# An antibody Fv against the thiamine biosynthesis protein ThiS

A tyrosine at the end of a helix, flanked by aliphatic side chains, marked the center of this site on ThiS, a small sulfur-carrier protein, here from Chloroflexota. All structures and binding outcomes below were computed, with no affinity measurements behind them.

Target sequence: MISLKVNGKIQEIQEGKTIYELIIGYGLTTKYLAVAHNGEIIDSNQFNTITLSDGDNLEIVQPVGGG

Starting Fv: VH: QVQLVQSGAEVKKPGSSVKVSCKASGGSISDLHISWVRQAPGQGLEWMGWIFLPIALENYAQKFQGRVIITADESSNTAYMELNSLKSEDTAVYYCAKMMMIRPSENSEQYVLVLDIWGQGTMVTVSS VL: DIVLTQTPLSLPVSLGDQASISCRSSQSLVDDDGNTLLHWYLQKPGQSPKLLIYKASNRASGVPDRFSGSGSGTDFTLKISRVEAEDLGVYFCSQLGYTGQPTFGAGTKLELK

A model of the two together, with the target as the first chain:
């Protein structure tokens, strides 16, 4: 288990999960989501290549078009 | 099982605001995905927005963007929907509803969302 | 936006009749995993809506087997094999696709002749 912040809320997840796997695990889609990982904007094509680490900070919003 | 109990009926004047509460019991609001849906008299259902409380992610229907605010207070186990700049056409019953994830098959990676638990509804009447 | 068109808007019946309600979507409701994202709700008089059928054909918990749903892609049907008094009310089809922007059909009122 690792601990990270998502939108300022502590989340506990299994080690080795990607950003994509986190989002899908919530029952959400990656369509229309904007993600920043430790302050860096992440293109949606990178969601499944970035593995989450203990102490990470994610910001997830749904800015336009799907909402 | 989670239950959702909403605040009572309200009568409002045009230009004012209303804030409807939705109190959860049988579970923590902080684990829930809550939608707000309204129904004008004799009309169909209209989705307004949702909040996914585990990560405080919000999504609003374009029609209501800028007028609706969906929030929650985890200490009181209550979600809220505030609708500003009320007009007579905002007269409706307002529902909160819990979204539920359904795993479509054992091998599916994606979940399907439905509205499984609905509050009893709150009538908001906007009249001059 | 995905538009759901229900027909008929009013369906007068006698108790014991078979009833059939149609819902047509402006675009396919099949997701990337092949799931159909069309659901049915029943709103009885004076009550909040309740989930009846999910994924076009799966009955929600406690829903009698006289209710059946079918369809795929854009054309969907809800059937009631023998209408009972407790089945009266307004039926809505709904989609809650990947986008998180749910839409609803206008409703079909099942009512006594």
């Amino acid at each position: 288990m690792i601990s990270l912040k998502v939108n300022g809320k502590i989340q506990e997840i299994q080690e080795g999960k990607t950003i994509y796997e986190l989002i899908i695990g919530y029952g959400l889609t990656t369509k229309y989501l904007a993600v920043a990982h430790n302050g860096e904007i992440i293109d949606s094509n990178q969601f499944n290549t970035i593995t989450l680490s203990d102490g990470d900070n994610l910001e997830i919003v749904q800015p336009v078009g799907g909402g | 099982q989670v239950q959702l109990v909403q605040s009572g009926a309200e009568v409002k004047k045009p230009g004012s605001s209303v804030k409807v509460s939705c109190k959860a019991s049988g579970g923590s609001i902080s684990d829930l995905h809550i939608s707000w849906v309204r129904q004008a008299p004799g009309q169909g259902l209209e989705w307004m927005g949702w909040i996914f409380l585990p990560i405080a992610l919000e999504n609003y229907a374009q029609k209501f963007q800028g007028r609706v605010i969906i929030t929650a207070d985890e200490s009181s186990n209550t979600a809220y929907m505030e609708l500003n700049s009320l007009k007579s056409e905002d007269t409706a019953v307002y529902y909160c509803a819990k979204m539920m994830m359904i795993r479509p098959s054992e091998n599916s990676e994606q979940y399907v969302l439905v509205l499984d638990i609905w509050g009893q509804g709150t009538m908001v009447t906007v009249s001059s | 936006d995905i538009v759901l068109t229900q027909t008929p808007l009013s369906l007068p019946v006698s108790l014991g009749d078979q009833a059939s309600i149609s819902c047509r979507s402006s675009q396919s409701l099949v997701d990337d995993d092949g799931n159909t994202l069309l659901h049915w709700y029943l709103q009885k008089p004076g009550q909040s809506p309740k989930l009846l059928i999910y994924k076009a054909s799966n009955r929600a918990s406690g829903v009698p087997d006289r209710f059946s749903g079918s369809g795929s892609g854009t054309d969907f049907t809800l059937k009631i094999s023998r209408v009972e008094a407790e089945d009266l009310g307004v039926y809505f089809c709904s989609q809650l696709g990947y986008t998180g922007q749910p839409t609803f059909g206008a409703g079909t009122k099942l009512e006594l002749k």

Binder residues carry H: or L: for the heavy or light chain, numbered sequentially along each, and target residues have no prefix. At the start, CDR-H2 lay against Y26, L28 and the neighboring strands, CDR-H3 reached the end of the helix, and CDR-L3 met the following loop. Each design was compared with the baseline, the best design up to that point.

Design 1. H:L57→A/H:Q110→L/L:Q101→W replaced a leucine packed against I60 and V61, a glutamine grazing Y20, I24 and L28, and another with no stable contact. Predicted affinity fell sharply, and no reliable pose emerged. Alanine may have left the hydrophobic strand uncovered, though the substitutions were not separated.

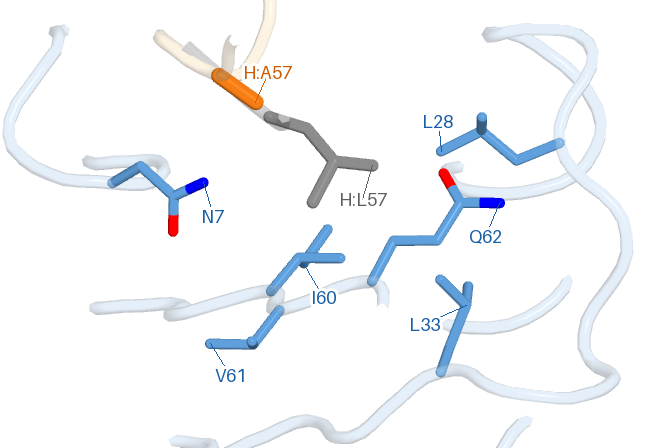
H:L57→A near I60 and V61, with the old side chain gray, the new one orange and target residues blue. Only one of the repeated predictions is pictured each time, with dashes for its possible hydrogen bonds; some don't hold up in repeat predictions, and the text doesn't count them.

Design 2. H:F52→M/H:P54→I/H:L57→I altered the contacts with Y26 and L28, a backbone hydrogen bond partner of Q11, and the packing on I60 and V61. This was a much poorer predicted binder, with an uncertain pose. All the new residues were hydrophobic, suggesting that shape mattered too.

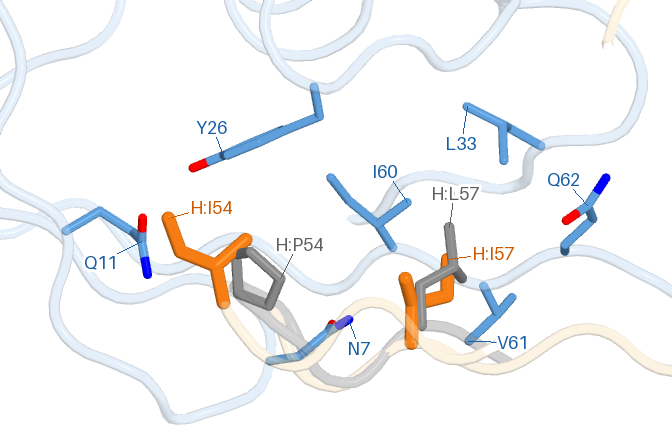
H:L57→I/H:P54→I with Q11, Y26, I60 and V61.

Design 3. H:I55→H exchanged the residue that nestled against V6, Q11 and Y26 and hydrogen-bonded to N7 through the backbone. It came out far behind in the prediction and could not be placed with confidence. A flat, polar ring probably suited this largely nonpolar niche badly.

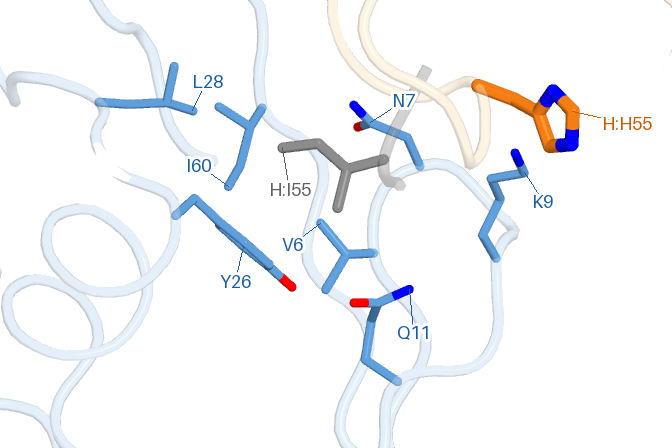
H:I55→H overlaid on the earlier pose, with V6, N7, Q11 and Y26.

Design 4. H:H33→Y/H:L53→H/L:Q101→P changed a histidine brushing L28, a leucine with a backbone hydrogen bond to K9, and a glutamine without lasting contact. The design was much less likely to bind, by the model. With no dependable pose, the cause remained open.

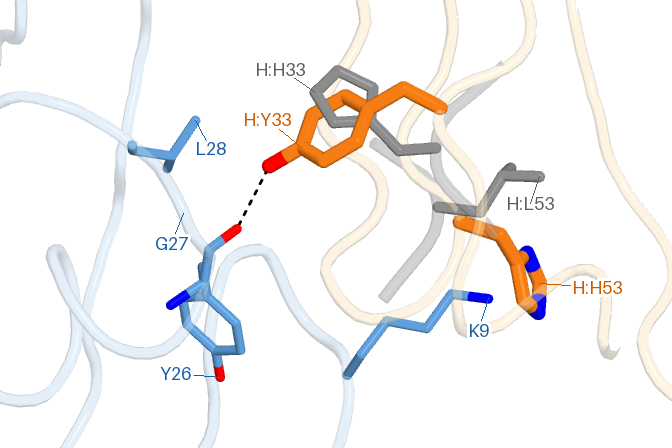
H:H33→Y/H:L53→H with K9, Y26, G27 and L28.

Design 5. H:A56→P/H:E109→D/L:T99→N involved residues lightly touching N7 and K9, Y20 and I24, and Y32, respectively. Predicted affinity was far lower, and the pose was unresolved. Such faint contacts did not explain the loss, although proline might have distorted CDR-H2.

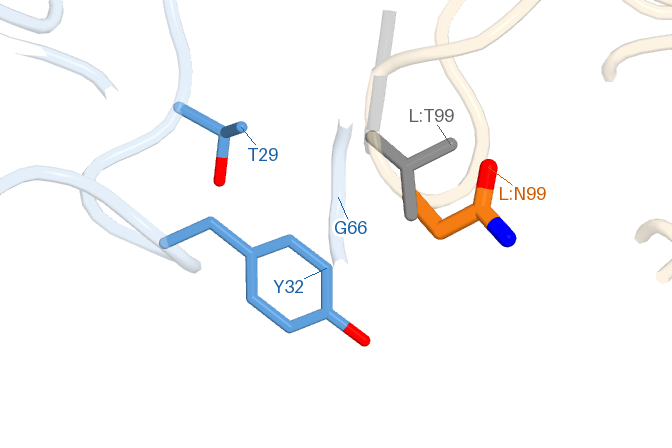
L:T99→N overlaid on the earlier pose, near T29 and Y32.

Design 6. H:F52→M/H:I55→G/H:Y111→P replaced side chains resting on Y26 and L28, in the V6 niche, and on G27. Predicted affinity dropped steeply, leaving no convincing complex. The combined loss of nonpolar surface was a plausible cause.

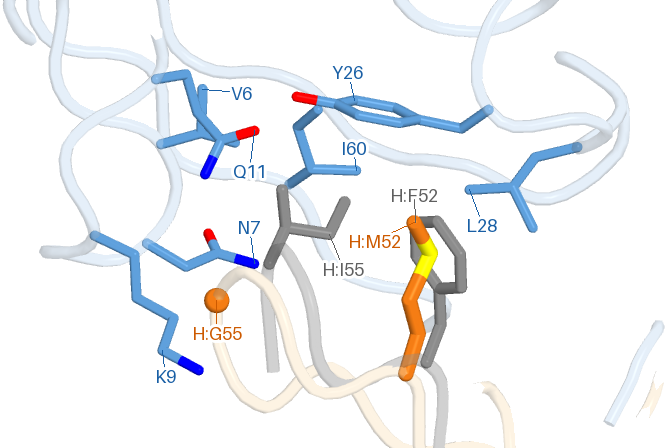
H:I55→G/H:F52→M overlaid on the earlier pose, with V6, Q11, Y26 and L28.

Design 7. H:H33→V changed only the histidine that brushed L28. The result was a far poorer predicted binder with no trustworthy pose. Its target contact was too slight to account for this, so the histidine may have supported the neighboring binder loops.

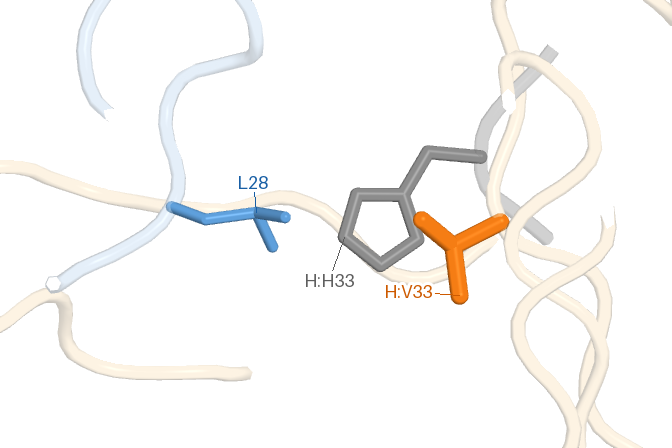
H:H33→V beside L28.

Design 8. H:P54→I replaced the proline whose backbone hydrogen-bonded to Q11. Predicted affinity fell. The bond survived and packing appeared between H:I54 and Y26, H:A56 and K9, and H:E109 and Y20, but H:I55 lost its packing on Q11 and H:M101 on Y26. Proline had probably held the loop in a better-fitting shape.

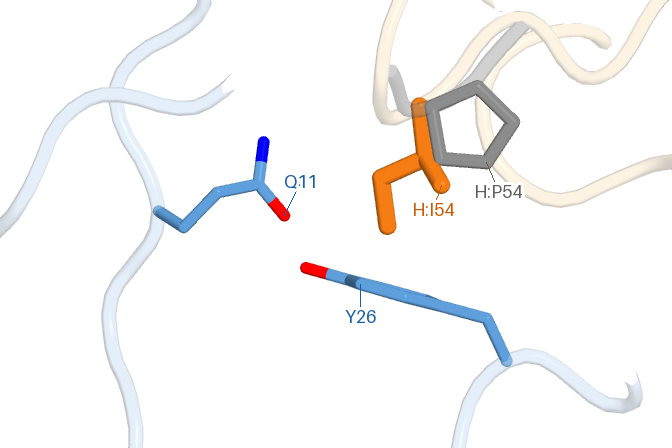
H:P54→I with Q11 and Y26.

Design 9. H:A56→F/H:L57→W/H:E109→Q altered the light contact with N7 and K9, the packing on I60 and V61, and the light contact with Y20 and I24. It finished well behind in the prediction, without a credible pose. Adjacent aromatic rings may have crowded the strands.

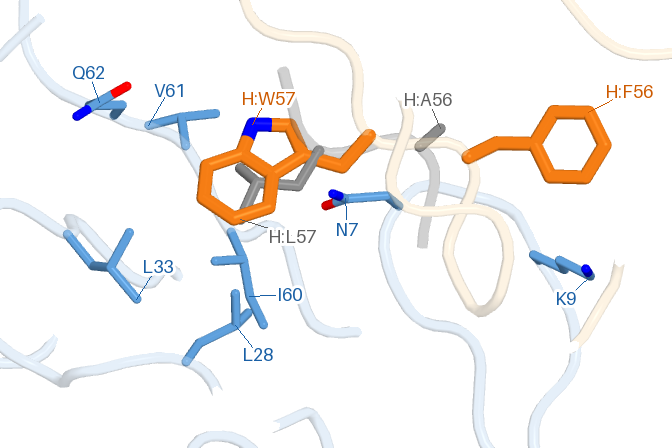
H:L57→W/H:A56→F with N7, K9, I60 and V61.

Design 10. H:Q110→Y replaced the glutamine that grazed Y20, I24 and L28. Predicted affinity was essentially unchanged. The tyrosine found no stable contact, suggesting that this position contributed little, and glutamine stayed in the baseline.

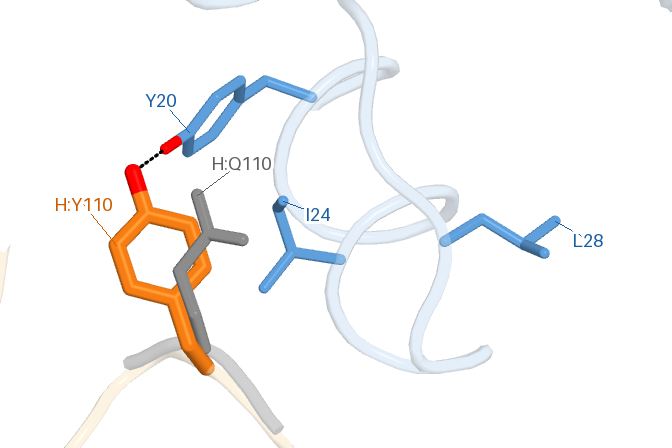
H:Q110→Y with Y20, I24 and L28.

Design 11. H:F52→I/H:I55→L/H:Y111→F made hydrophobic substitutions at residues packing on Y26 and L28, the V6 niche, and G27. Binding became far less likely, by the model, and no pose was secure. Even these modest changes in shape may have spoiled a close fit.

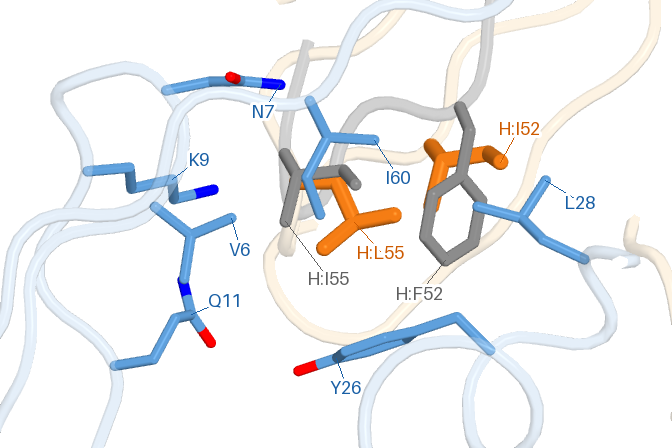
H:I55→L/H:F52→I with V6, Q11, Y26 and L28.

Design 12. H:P54→S/H:I55→V/H:A56→Q rewrote the CDR-H2 tip, which hydrogen-bonded to Q11 and N7, filled the V6 niche and skimmed K9. Predicted affinity was much lower, with no well-defined complex. A looser backbone and a smaller side chain in the niche could both have contributed.

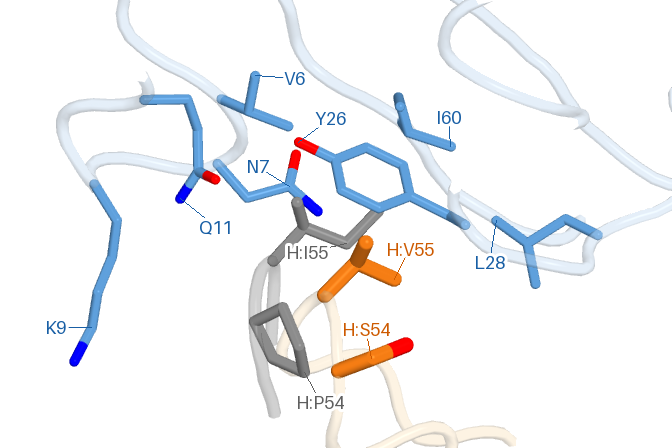
H:I55→V/H:P54→S with V6, N7, Q11 and Y26.

Design 13. L:L96→N/L:Y98→Q/L:T99→S replaced a leucine without stable contact, a tyrosine packed on T29 and a threonine brushing Y32. This was a better predicted binder and became the baseline. L:Q98 hydrogen-bonded to K31 and packed against it, and L:S99 settled on Y32, while L:N96 made no lasting contact and H:M101 lost its packing on Y26. Smaller polar residues seemed to suit this target loop, though none was tested alone.

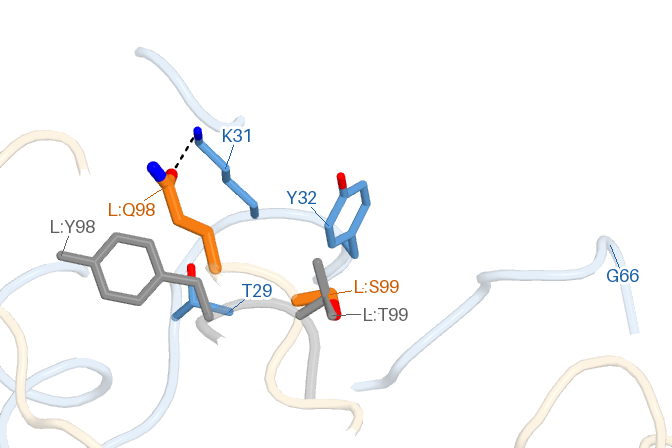
L:Y98→Q/L:T99→S with T29, K31 and Y32.

Design 14. H:I55→R replaced the isoleucine lying against V6, Q11 and Y26, with its backbone bond to N7. Predicted affinity fell a long way, and the model settled on no pose. A long, charged side chain probably fitted poorly in a nonpolar niche close to K9.

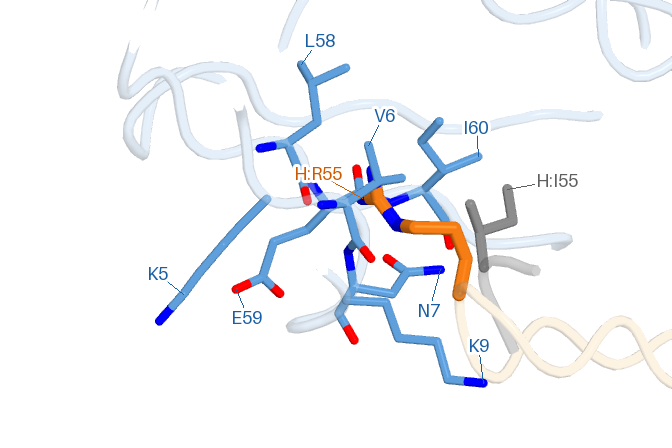
H:I55→R overlaid on the earlier pose, with K5, V6, N7, K9 and I60.

Design 15. H:F52→V/H:E109→V/L:S99→P changed the packing on Y26 and L28, a hydrogen bond that the glutamate now made to Y20, and the packing on Y32. It came out behind in the prediction. H:V52 hardly reached Y26 or L28, H:V109 packed on Y20 and I24, and L:P99 stayed on Y32, but L:Q98 lost its bond to K31. New packing by H:P54 on Y26, H:L57 on L28 and H:L113 on G27 apparently did not make up for the losses.

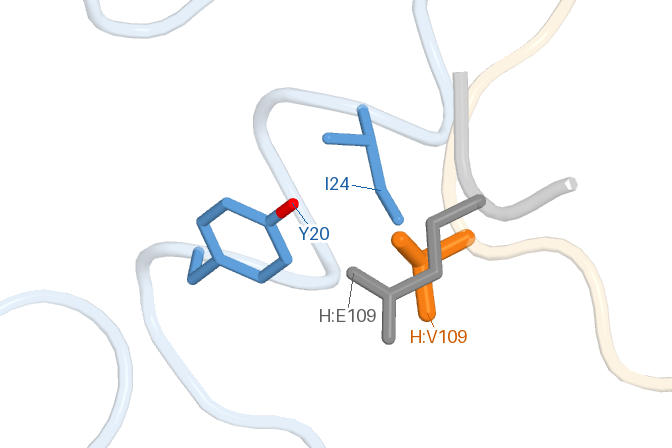
H:E109→V with Y20 and I24.

Design 16. H:M101→K replaced the methionine resting on G27. Predicted affinity rose sharply, and the substitution joined the baseline. Lysine kept that packing and added a hydrogen bond to the G25 backbone. Carbonyls at a helix's C-terminal end often lack partners and attract positive charge, which probably explained the gain.

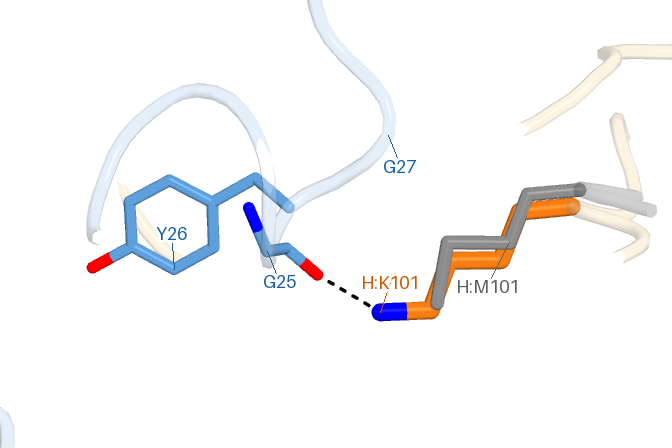
H:M101→K with G25, Y26 and G27.

Design 17. H:F52→L exchanged the ring that packed on Y26 and L28. Predicted affinity held about level, and phenylalanine was retained. Leucine reached the same residues, and H:L57 gained packing on L28, so sufficient hydrophobic bulk seemed to matter more than aromaticity.

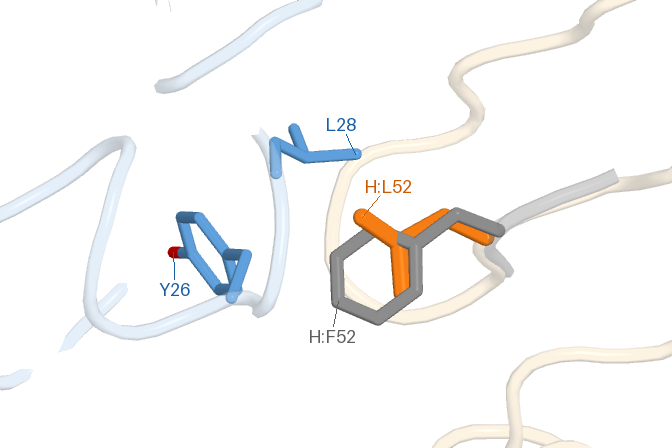
H:F52→L with Y26 and L28.

Design 18. H:P54→Q/L:G97→D/L:Q98→Y changed the backbone partner of Q11, a glycine without stable contact, and the glutamine bonded to K31. The design was a much poorer predicted binder. H:Q54 kept the backbone bond and added another to Q11, H:A56 packed on K9, and L:D97 found no partner. L:Y98 gave up K31 for T29, while the H:L53 bond to K9 and the H:Y111 packing on G27 disappeared. Reshaping CDR-H2 and losing K31 could each have been costly.

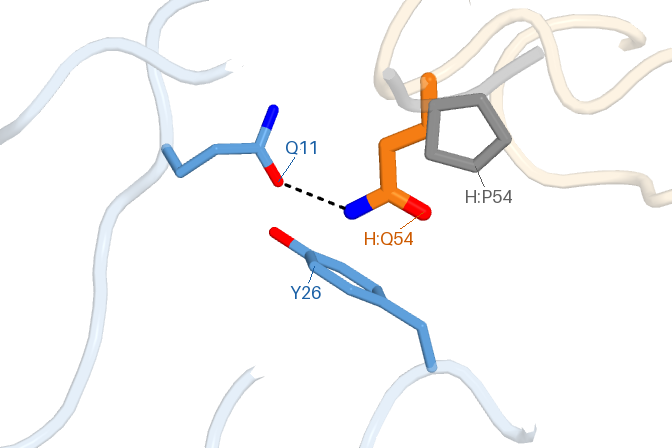
H:P54→Q with Q11 and Y26.

The best design overall was design 16, which carried H:M101→K/L:L96→N/L:Y98→Q/L:T99→S. It was a far better predicted binder than the start, with a confidently modelled interface.

Final Fv: VH: QVQLVQSGAEVKKPGSSVKVSCKASGGSISDLHISWVRQAPGQGLEWMGWIFLPIALENYAQKFQGRVIITADESSNTAYMELNSLKSEDTAVYYCAKMMKIRPSENSEQYVLVLDIWGQGTMVTVSS VL: DIVLTQTPLSLPVSLGDQASISCRSSQSLVDDDGNTLLHWYLQKPGQSPKLLIYKASNRASGVPDRFSGSGSGTDFTLKISRVEAEDLGVYFCSQNGQSGQPTFGAGTKLELK

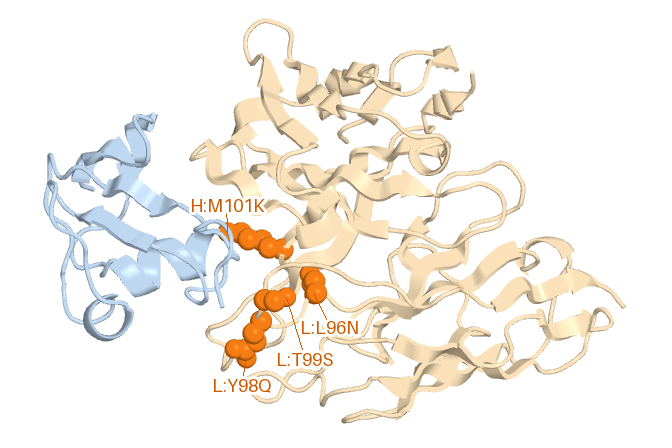
The final complex, with the target pale blue, the binder pale orange and side chains changed from the start as orange spheres.

The predictions favored a closely fitted hydrophobic center: H:I55 against V6, Q11 and Y26, phenylalanine or leucine at H:52 over Y26 and L28, H:W50 on L28, and H:L57 on I60 and V61. Backbone hydrogen bonds from H:L53, H:P54 and H:I55 to K9, Q11 and N7 held this loop, beside a salt bridge from H:E74 to K9. At the helix end, they favored lysine at H:101 to meet the G25 backbone, with H:Y111 covering I24, G25 and G27. In CDR-L3, they favored a set of substitutions that placed glutamine at L:98 against K31 and serine at L:99 against Y32.

The clearest changes to avoid, by the model, were histidine or arginine at H:55, isoleucine in place of H:P54, and valine in place of H:H33. Every substitution at H:57 also accompanied a large predicted loss, though always in combination. Extra contacts from the CDR-H2 tip brought no predicted benefit in the designs that gave up its proline.